Q: The target is the YcgL domain-containing protein DIW64_02940 from Cellvibrionaceae: MKIICEIYRSPKEEGMYLYVKKEEGLSKVPQELLNMFGRPQQAMVLLLTPGKKLAHASVEKVAESLEEKGFYLQLPPRNERDPEAERLRALNSKLSGN

The starting binder is a nanobody, numbered sequentially rather than by an antibody scheme: QVQLQESGGGLVQTGGSLRLSCKASGRTFGLNLEAWSRQAPGKQREFVASILPEDSAAYYSGSVKGRFTVSRDNAKETVYLQMNDLKPEDSAVYYCAAGNDDLYLDQLGKFEYWGRGTQVTVSS

A model of the two together, with the target as the first chain:
């Protein structure tokens, strides 16, 4: 498994990153999610390979999400003082369950 | 220990083409990712292109995509940058880089080895 990922940073939330496949870009990201994420700011490009260690996610989970949905949302730790981030967490959970 | 040597720079007219070479020497065993960067006077060094191990697939910055092609000749231990449709804003010192085990394709701080650079000047 080798996937070239574009990784975007959220202008609204520190520690929040959106992964997409380079070939598809943001095309498969639901608009409601993008509205909550804010204007994506490209941060880096990563070759995702088996055994790669990511700081806050498993490579396998990211790869599965990219193949199934076309995106993976990395969320910061839960913070009840940030209701906007918690609404996005709820949306993301609904999208992953569906 | 790895040493990288760029060559092929020079003066070329707008719309012209130039091919840069990056020859690796020394201990090249274990090199995973190679890249090109460039730095114009008064600007920060910027990512240009990288070439992936094994399958020689490439990633390009938006400013050069469609005009530049990176390739690899393993028998010669050389990476090339073919630059077509050159513009004055492409004028810079071009640097070859290698030794990126993290495989962040565009993060210049992840490359361990760097060449001394070759000057490309595009006249209007």
């Amino acid at each position: 498994m080798k996937i070239i990922c574009e990784i975007y940073r959220s202008p609204k939330e520190e520690g929040m990153y959106l992964y997409v496949k380079k070939e598809e870009g943001l095309s498969k990201v639901p608009q409601e999610l993008l509205n909550m994420f804010g204007r994506p700011q490209q941060a880096m490009v990563l070759l995702l390979t088996p055994g790669k260690k990511l700081a806050h996610a498993s490579v396998e989970k990211v790869a599965e999400s990219l193949e199934e949905k076309g995106f993976y949302l990395q969320l910061p730790p839960r913070n009840e003082r940030d209701p906007e981030a918690e609404r996005l967490r709820a949306l993301n959970s609904k999208l992953s369950g569906n | 220990q790895v040493q990288l040597q760029e060559s092929g720079g020079g003066l070329v007219q707008t719309g012209g083409s130039l091919r840069l070479s990056c020859k690796a020497s020394g201990r090249t065993f274990g090199l995973n990712l190679e890249a090109w960067s460039r730095q114009a006077p008064g600007k920060q060094r910027e990512f240009v292109a990288s070439i992936l191990p094994e399958d020689s697939a490439a990633y390009y910055s938006g400013s050069v995509k469609g005009r530049f092609t990176v390739s690899r000749d393993n028998a010669k231990e050389t990476v090339y940058l073919q630059m077509n449709d050159l513009k004055p804003e492409d004028s810079a010192v071009y640097y070859c880089a290698a030794g990126n085990d993290d495989l962040y394709l565009d993060q210049l701080g992840k490359f361990e080895y760097w060449g001394r650079g070759t000057q490309v000047t595009v006249s209007s």

How does it sit?

A: All structures and outcomes here are computed, with none measured in an experiment. The binder's CDR3 lies along a target strand, where Leu103 and Leu105 form backbone hydrogen bonds with the target's Leu47 and Val45. Binder Tyr104, Asp106 and Gln107 all touch target Met44. From CDR2, Leu52 rests against the target's Leu47, Tyr59 meets its Lys22, Gln42 and Val45, and Glu54 forms a salt bridge with its Lys2.

Q: What does A57T do in CDR2?

A: It is predicted to be advantageous. Ala57 has no lasting contact, whereas the larger threonine grazes target Ile4, and binder Leu105 now reaches target Leu47. A slightly closer fit may explain the gain. This mutant becomes the running best.

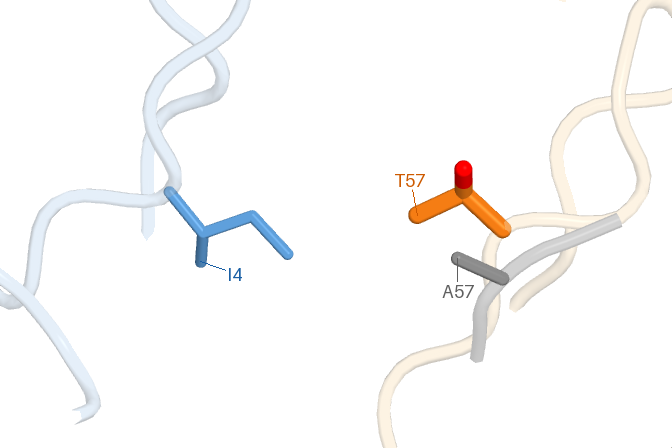
A57T beside target Ile4, with the old side chain gray, the new one orange and target residues blue. These views use one predicted model apiece and draw its polar contacts as dashes; a bond that most other predictions lack is treated as absent in the text.

Q: And Q107D in CDR3?

A: That is predicted to be severely damaging, and no reliable binding arrangement emerges. Gln107 hydrogen-bonds to the backbone of target Ala43 and lies against Met44. Aspartate is shorter, charged and lacks the amide donor, so it probably cannot do the same job.

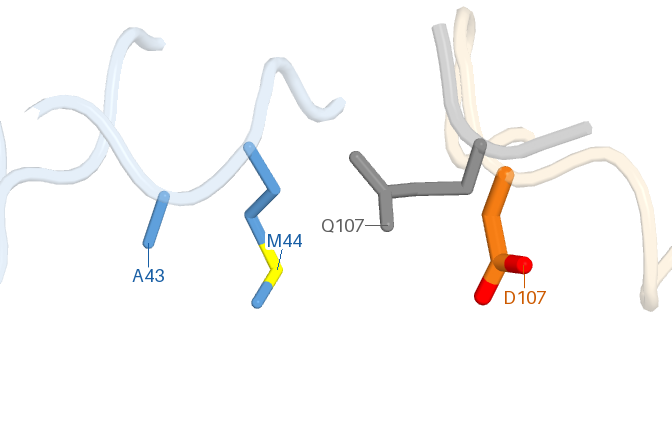
Q107D with target Ala43 and Met44.

Q: What about L31I in CDR1 together with L103F in CDR3?

A: The pair is predicted to be highly advantageous. Neither residue at position 31 engages the target. Leu103 packs only against target Leu47, while phenylalanine keeps the backbone bond and spreads across Leu46, Leu47, Leu48, Lys52, Lys53 and Leu54.

Binder Tyr59 gains a hydrogen bond to target Glu6, and Leu105 reaches Leu46. Binder Glu54 loses its salt bridge, and Asp102 loses a backbone hydrogen bond with target Lys52. Broader nonpolar contact plausibly helps, but this mutant cannot separate the two mutations. Both join the running best.

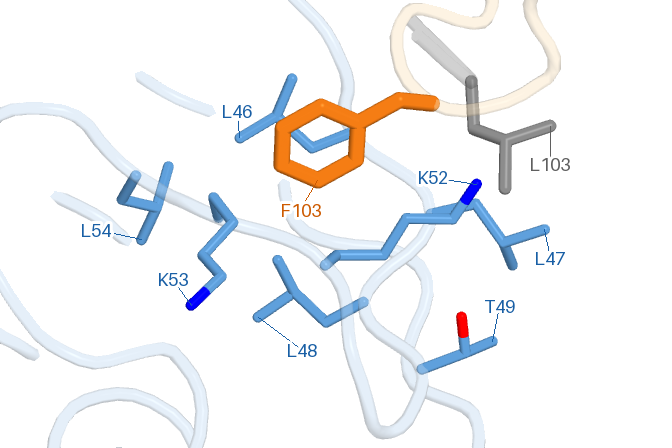
L103F among target residues including Leu46, Leu47, Leu48, Lys52, Lys53 and Leu54.

Q: How does L52Y in CDR2 fare with D102H in CDR3?

A: This combination is predicted to be very damaging, leaving the placement uncertain. In the running best, binder Leu52 touches target Leu47, and Asp102 forms a salt bridge with target Lys52. Tyrosine may crowd the first site and histidine removes the negative charge from the second, so either could be responsible.

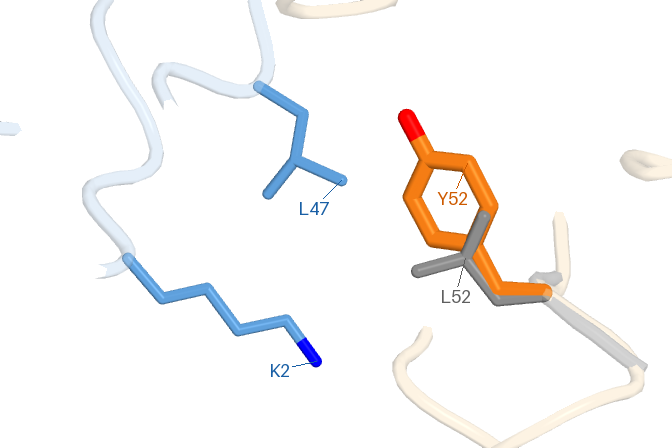
L52Y, laid onto the earlier design's pose, with target Lys2 and Leu47.

Q: And L52G by itself?

A: It is predicted to be severely damaging, with no dependable docking. Glycine removes the side chain that meets target Leu47 and adds flexibility to CDR2, suggesting that the leucine supplies needed support.

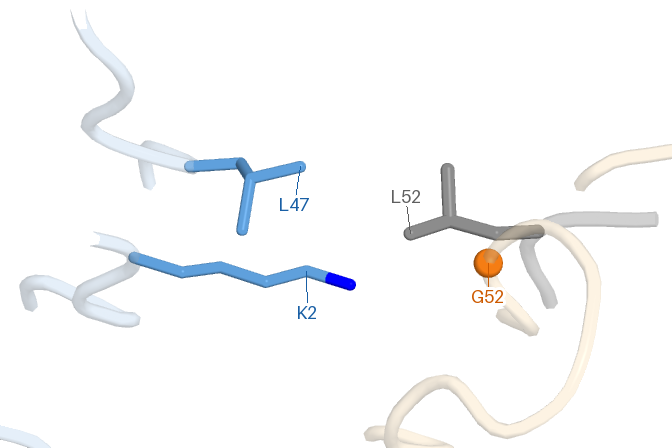
L52G, laid onto the earlier design's pose, with target Lys2 and Leu47.

Q: What happens with L105P in CDR3?

A: Proline is predicted to be very damaging here, and the binder finds no convincing position. Leu105 nestles against target Ile4, Val45, Leu46 and Leu47 while pairing its backbone with Val45. Proline has no backbone NH and restricts the chain's shape, so it likely disrupts both pairing and packing.

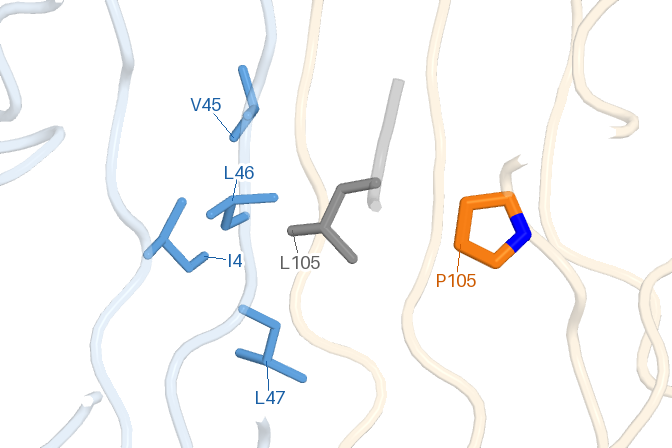
L105P, laid onto the earlier design's pose, with target Ile4, Val45, Leu46 and Leu47.

Q: What about G99A in CDR3?

A: It is predicted to be advantageous. Neither residue holds a contact with the target, but binder Asp101 gains a salt bridge with target Lys52, and Asp102 settles against target Leu47. Alanine is less flexible than glycine and may steady the loop. The running best now includes Ala99.

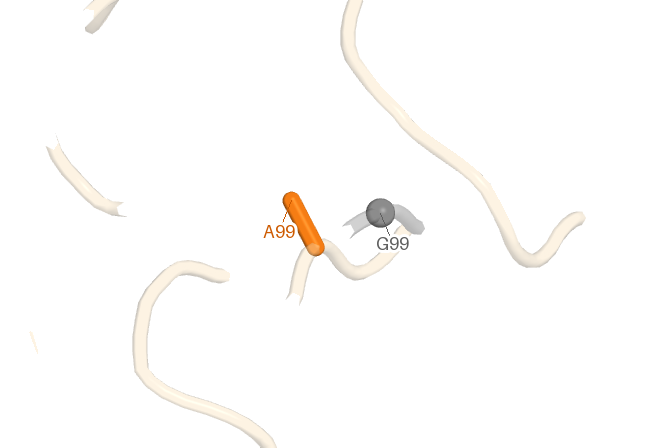
G99A, with no target residue close enough to be drawn.

Q: How about E54D in CDR2 with F103G?

A: Together they are predicted to be strongly damaging. Asp54 forms a salt bridge with target Lys2, which Glu54 no longer does. Gly103 keeps the backbone bond to target Leu47 but gives up the ring's packing against Leu46, Leu47 and Lys52. Binder Tyr59 also loses target Glu6, and Leu105 loses Leu46. The lost packing is the likelier cause, though it is not isolated.

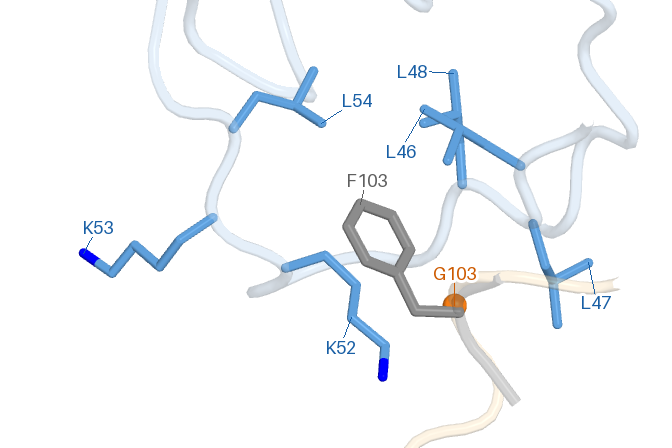
F103G with target residues including Leu46, Leu47 and Lys52.

Q: And Y104D in CDR3?

A: The mutation is predicted to be severely damaging, and yields no trustworthy complex. Tyr104 covers target Met44 and Leu46. A small, charged aspartate is probably a poor match for those oily side chains.

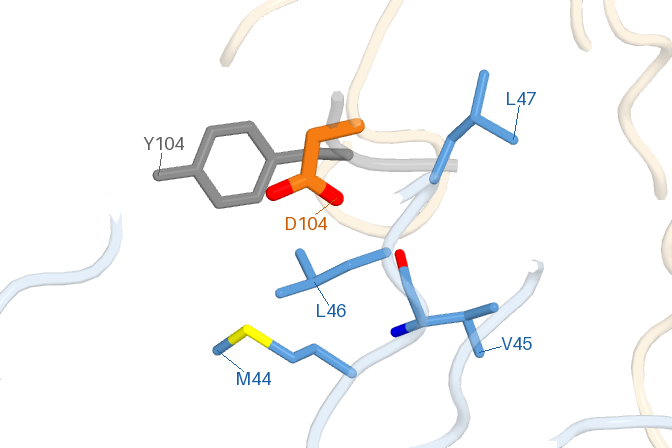
Y104D, laid onto the earlier design's pose, with target Met44, Val45, Leu46 and Leu47.

Q: What does the reversal F103L do?

A: It is predicted to be tolerated, with little change. Leucine keeps the backbone bond and packs against target Leu46, Lys52 and Leu54, where phenylalanine meets Leu46, Leu47 and Lys52. In this background either hydrophobic side chain seems sufficient, which cautions against crediting the earlier gain to the ring alone. The running best keeps Phe103.

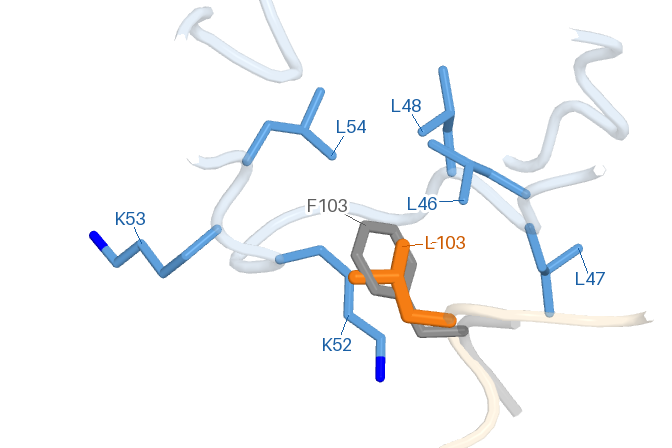
F103L with target residues including Leu46, Leu47, Lys52 and Leu54.

Q: What about F29S in CDR1?

A: Serine is predicted to be tolerated, performing about as well as phenylalanine. Neither has a stable contact with the target, which may explain why such a large chemical change matters so little. It is not carried forward.

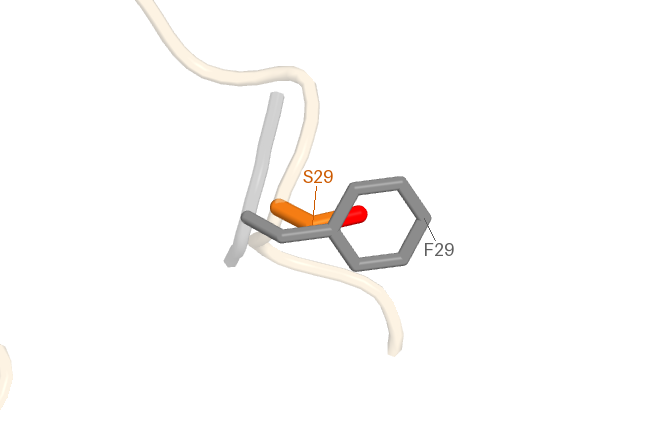
F29S, with no target residue close enough to be drawn.

Q: How does Q107M fare?

A: Like aspartate, methionine is predicted to be very damaging, with no reliable placement. It approximates glutamine's length but cannot donate a side-chain hydrogen bond to the backbone of target Ala43. Both replacements point to the amide being important, beyond any packing against Met44.

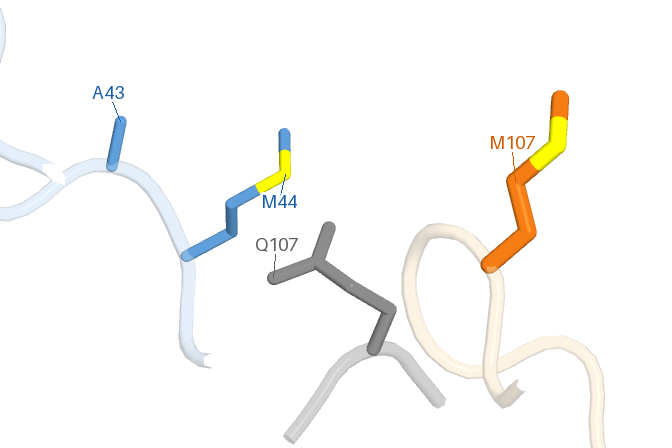
Q107M, laid onto the earlier design's pose, with target Ala43 and Met44.

Q: And D106T in CDR3?

A: It is predicted to be strongly damaging. Threonine retains aspartate's packing against target Val45 and its hydrogen bond to that residue's backbone. However, it loses Met44, and binder Gln107 loses its bond to target Ala43. The branched side chain may nudge its neighbour out of position.

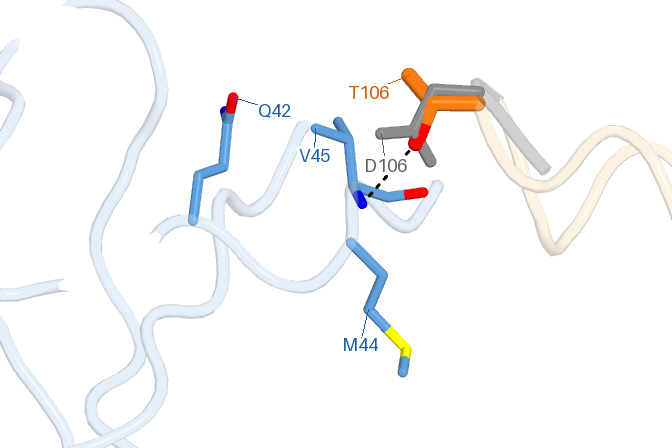
D106T with target Gln42, Met44 and Val45.

Q: What happens with Y59Q in CDR2 and D101E in CDR3?

A: The double mutant is predicted to be severely damaging. Tyr59 packs against target Ile4, Lys22 and Val45 and hydrogen-bonds to Glu6 and Gln42, while glutamine sustains none of this. Glu101 keeps aspartate's charge but not its salt bridge with target Lys52. The binder shifts, and its Leu52 leaves target Leu47. Losing tyrosine's ring and hydroxyl looks costly, though either mutation could contribute.

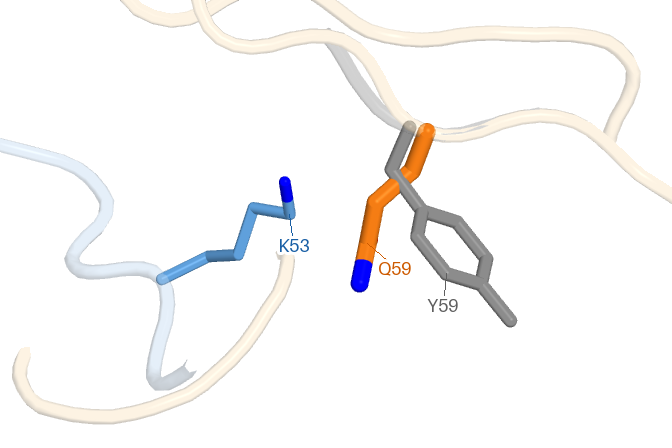
Y59Q, with the old binder laid onto the new pose and target Lys53 drawn.

Q: What about I31L and N32K in CDR1?

A: These are predicted to be tolerated, with about the same result as the running best, which stays unchanged. Neither position engages the target before or after, although binder Phe103 loses its packing against target Leu47. Ile31 thus appears dispensable, at least alongside Lys32.

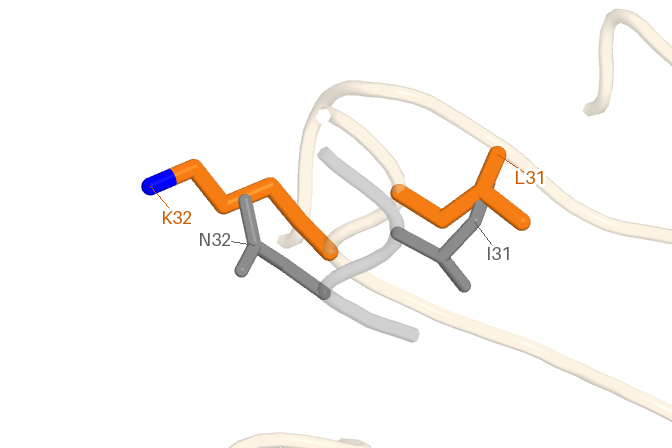
I31L and N32K, with no target residue close enough to be drawn.

Q: And L52R with F103G?

A: The prediction is that they are very damaging, with no credible docking. Binder Leu52 and Phe103 both rest against target Leu47. Arginine brings charge to that nonpolar spot and glycine strips away packing, so both are plausible causes.

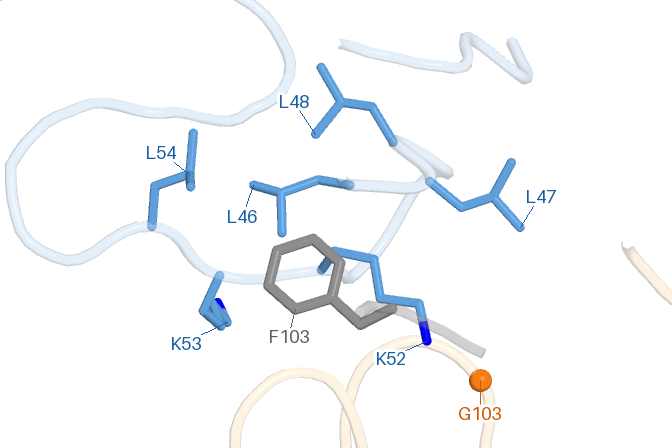
F103G, laid onto the earlier design's pose, with target residues including Leu46, Leu47 and Lys52.

Q: What does L52T do?

A: Threonine is predicted to be severely damaging, and the binding arrangement is again uncertain. Being shorter and more polar, it probably cannot replace leucine against target Leu47. Every replacement at binder position 52 is consistent with a need for leucine's size and nonpolar character, although only glycine and threonine appear alone.

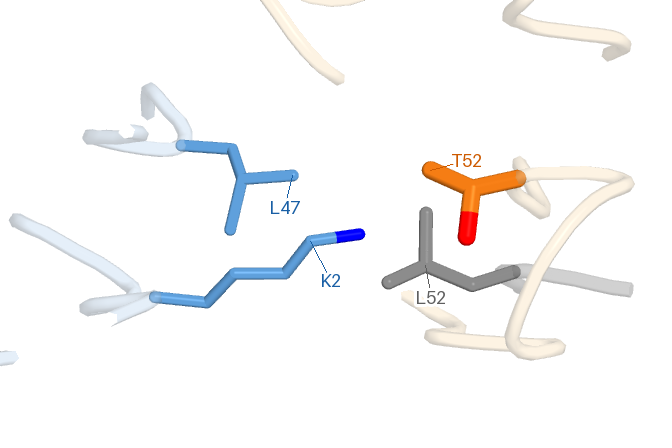
L52T with target Lys2 and Leu47.

Q: Which design is best overall?

A: The one carrying L31I, A57T, G99A and L103F. It is predicted to be far better than the start, with a confidently modelled interface.

Its sequence is: QVQLQESGGGLVQTGGSLRLSCKASGRTFGINLEAWSRQAPGKQREFVASILPEDSTAYYSGSVKGRFTVSRDNAKETVYLQMNDLKPEDSAVYYCAAANDDFYLDQLGKFEYWGRGTQVTVSS

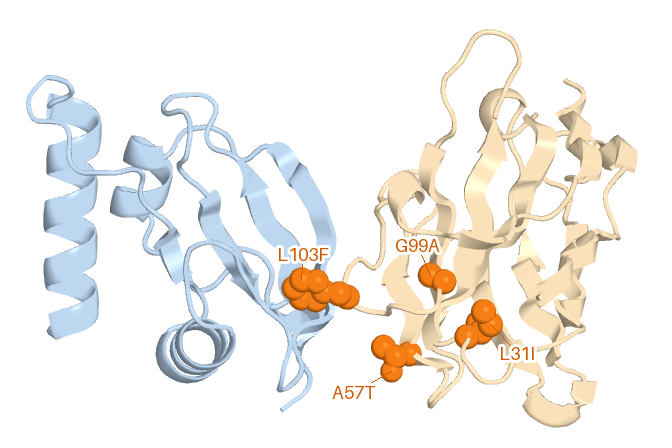
The final complex, with the target pale blue, the binder pale orange and side chains that differ from the start as orange spheres.

Q: What does this target want from a binder?

A: The predictions favor a CDR3 that pairs its backbone with target Val45 and Leu47 and covers the surrounding nonpolar surface. On the binder, that means phenylalanine or leucine at 103, tyrosine at 104 and leucine at 105, followed by Asp106 and Gln107 bonding to the target backbone.

In CDR2, they favor Leu52 against target Leu47 and, less certainly, Tyr59 for both packing and hydrogen bonds. Small additions at binder positions 57 and 99, threonine and alanine, also help. At the edges, binder Asp101 and Asp102 complement target Lys52, and Asp55 meets Lys2, though their individual value is not established. The CDR1 positions examined appear permissive.

The predictions argue against proline in the paired strand, small or charged residues at the hydrophobic contacts, and replacing Asp106 or Gln107, even with a side chain of similar size.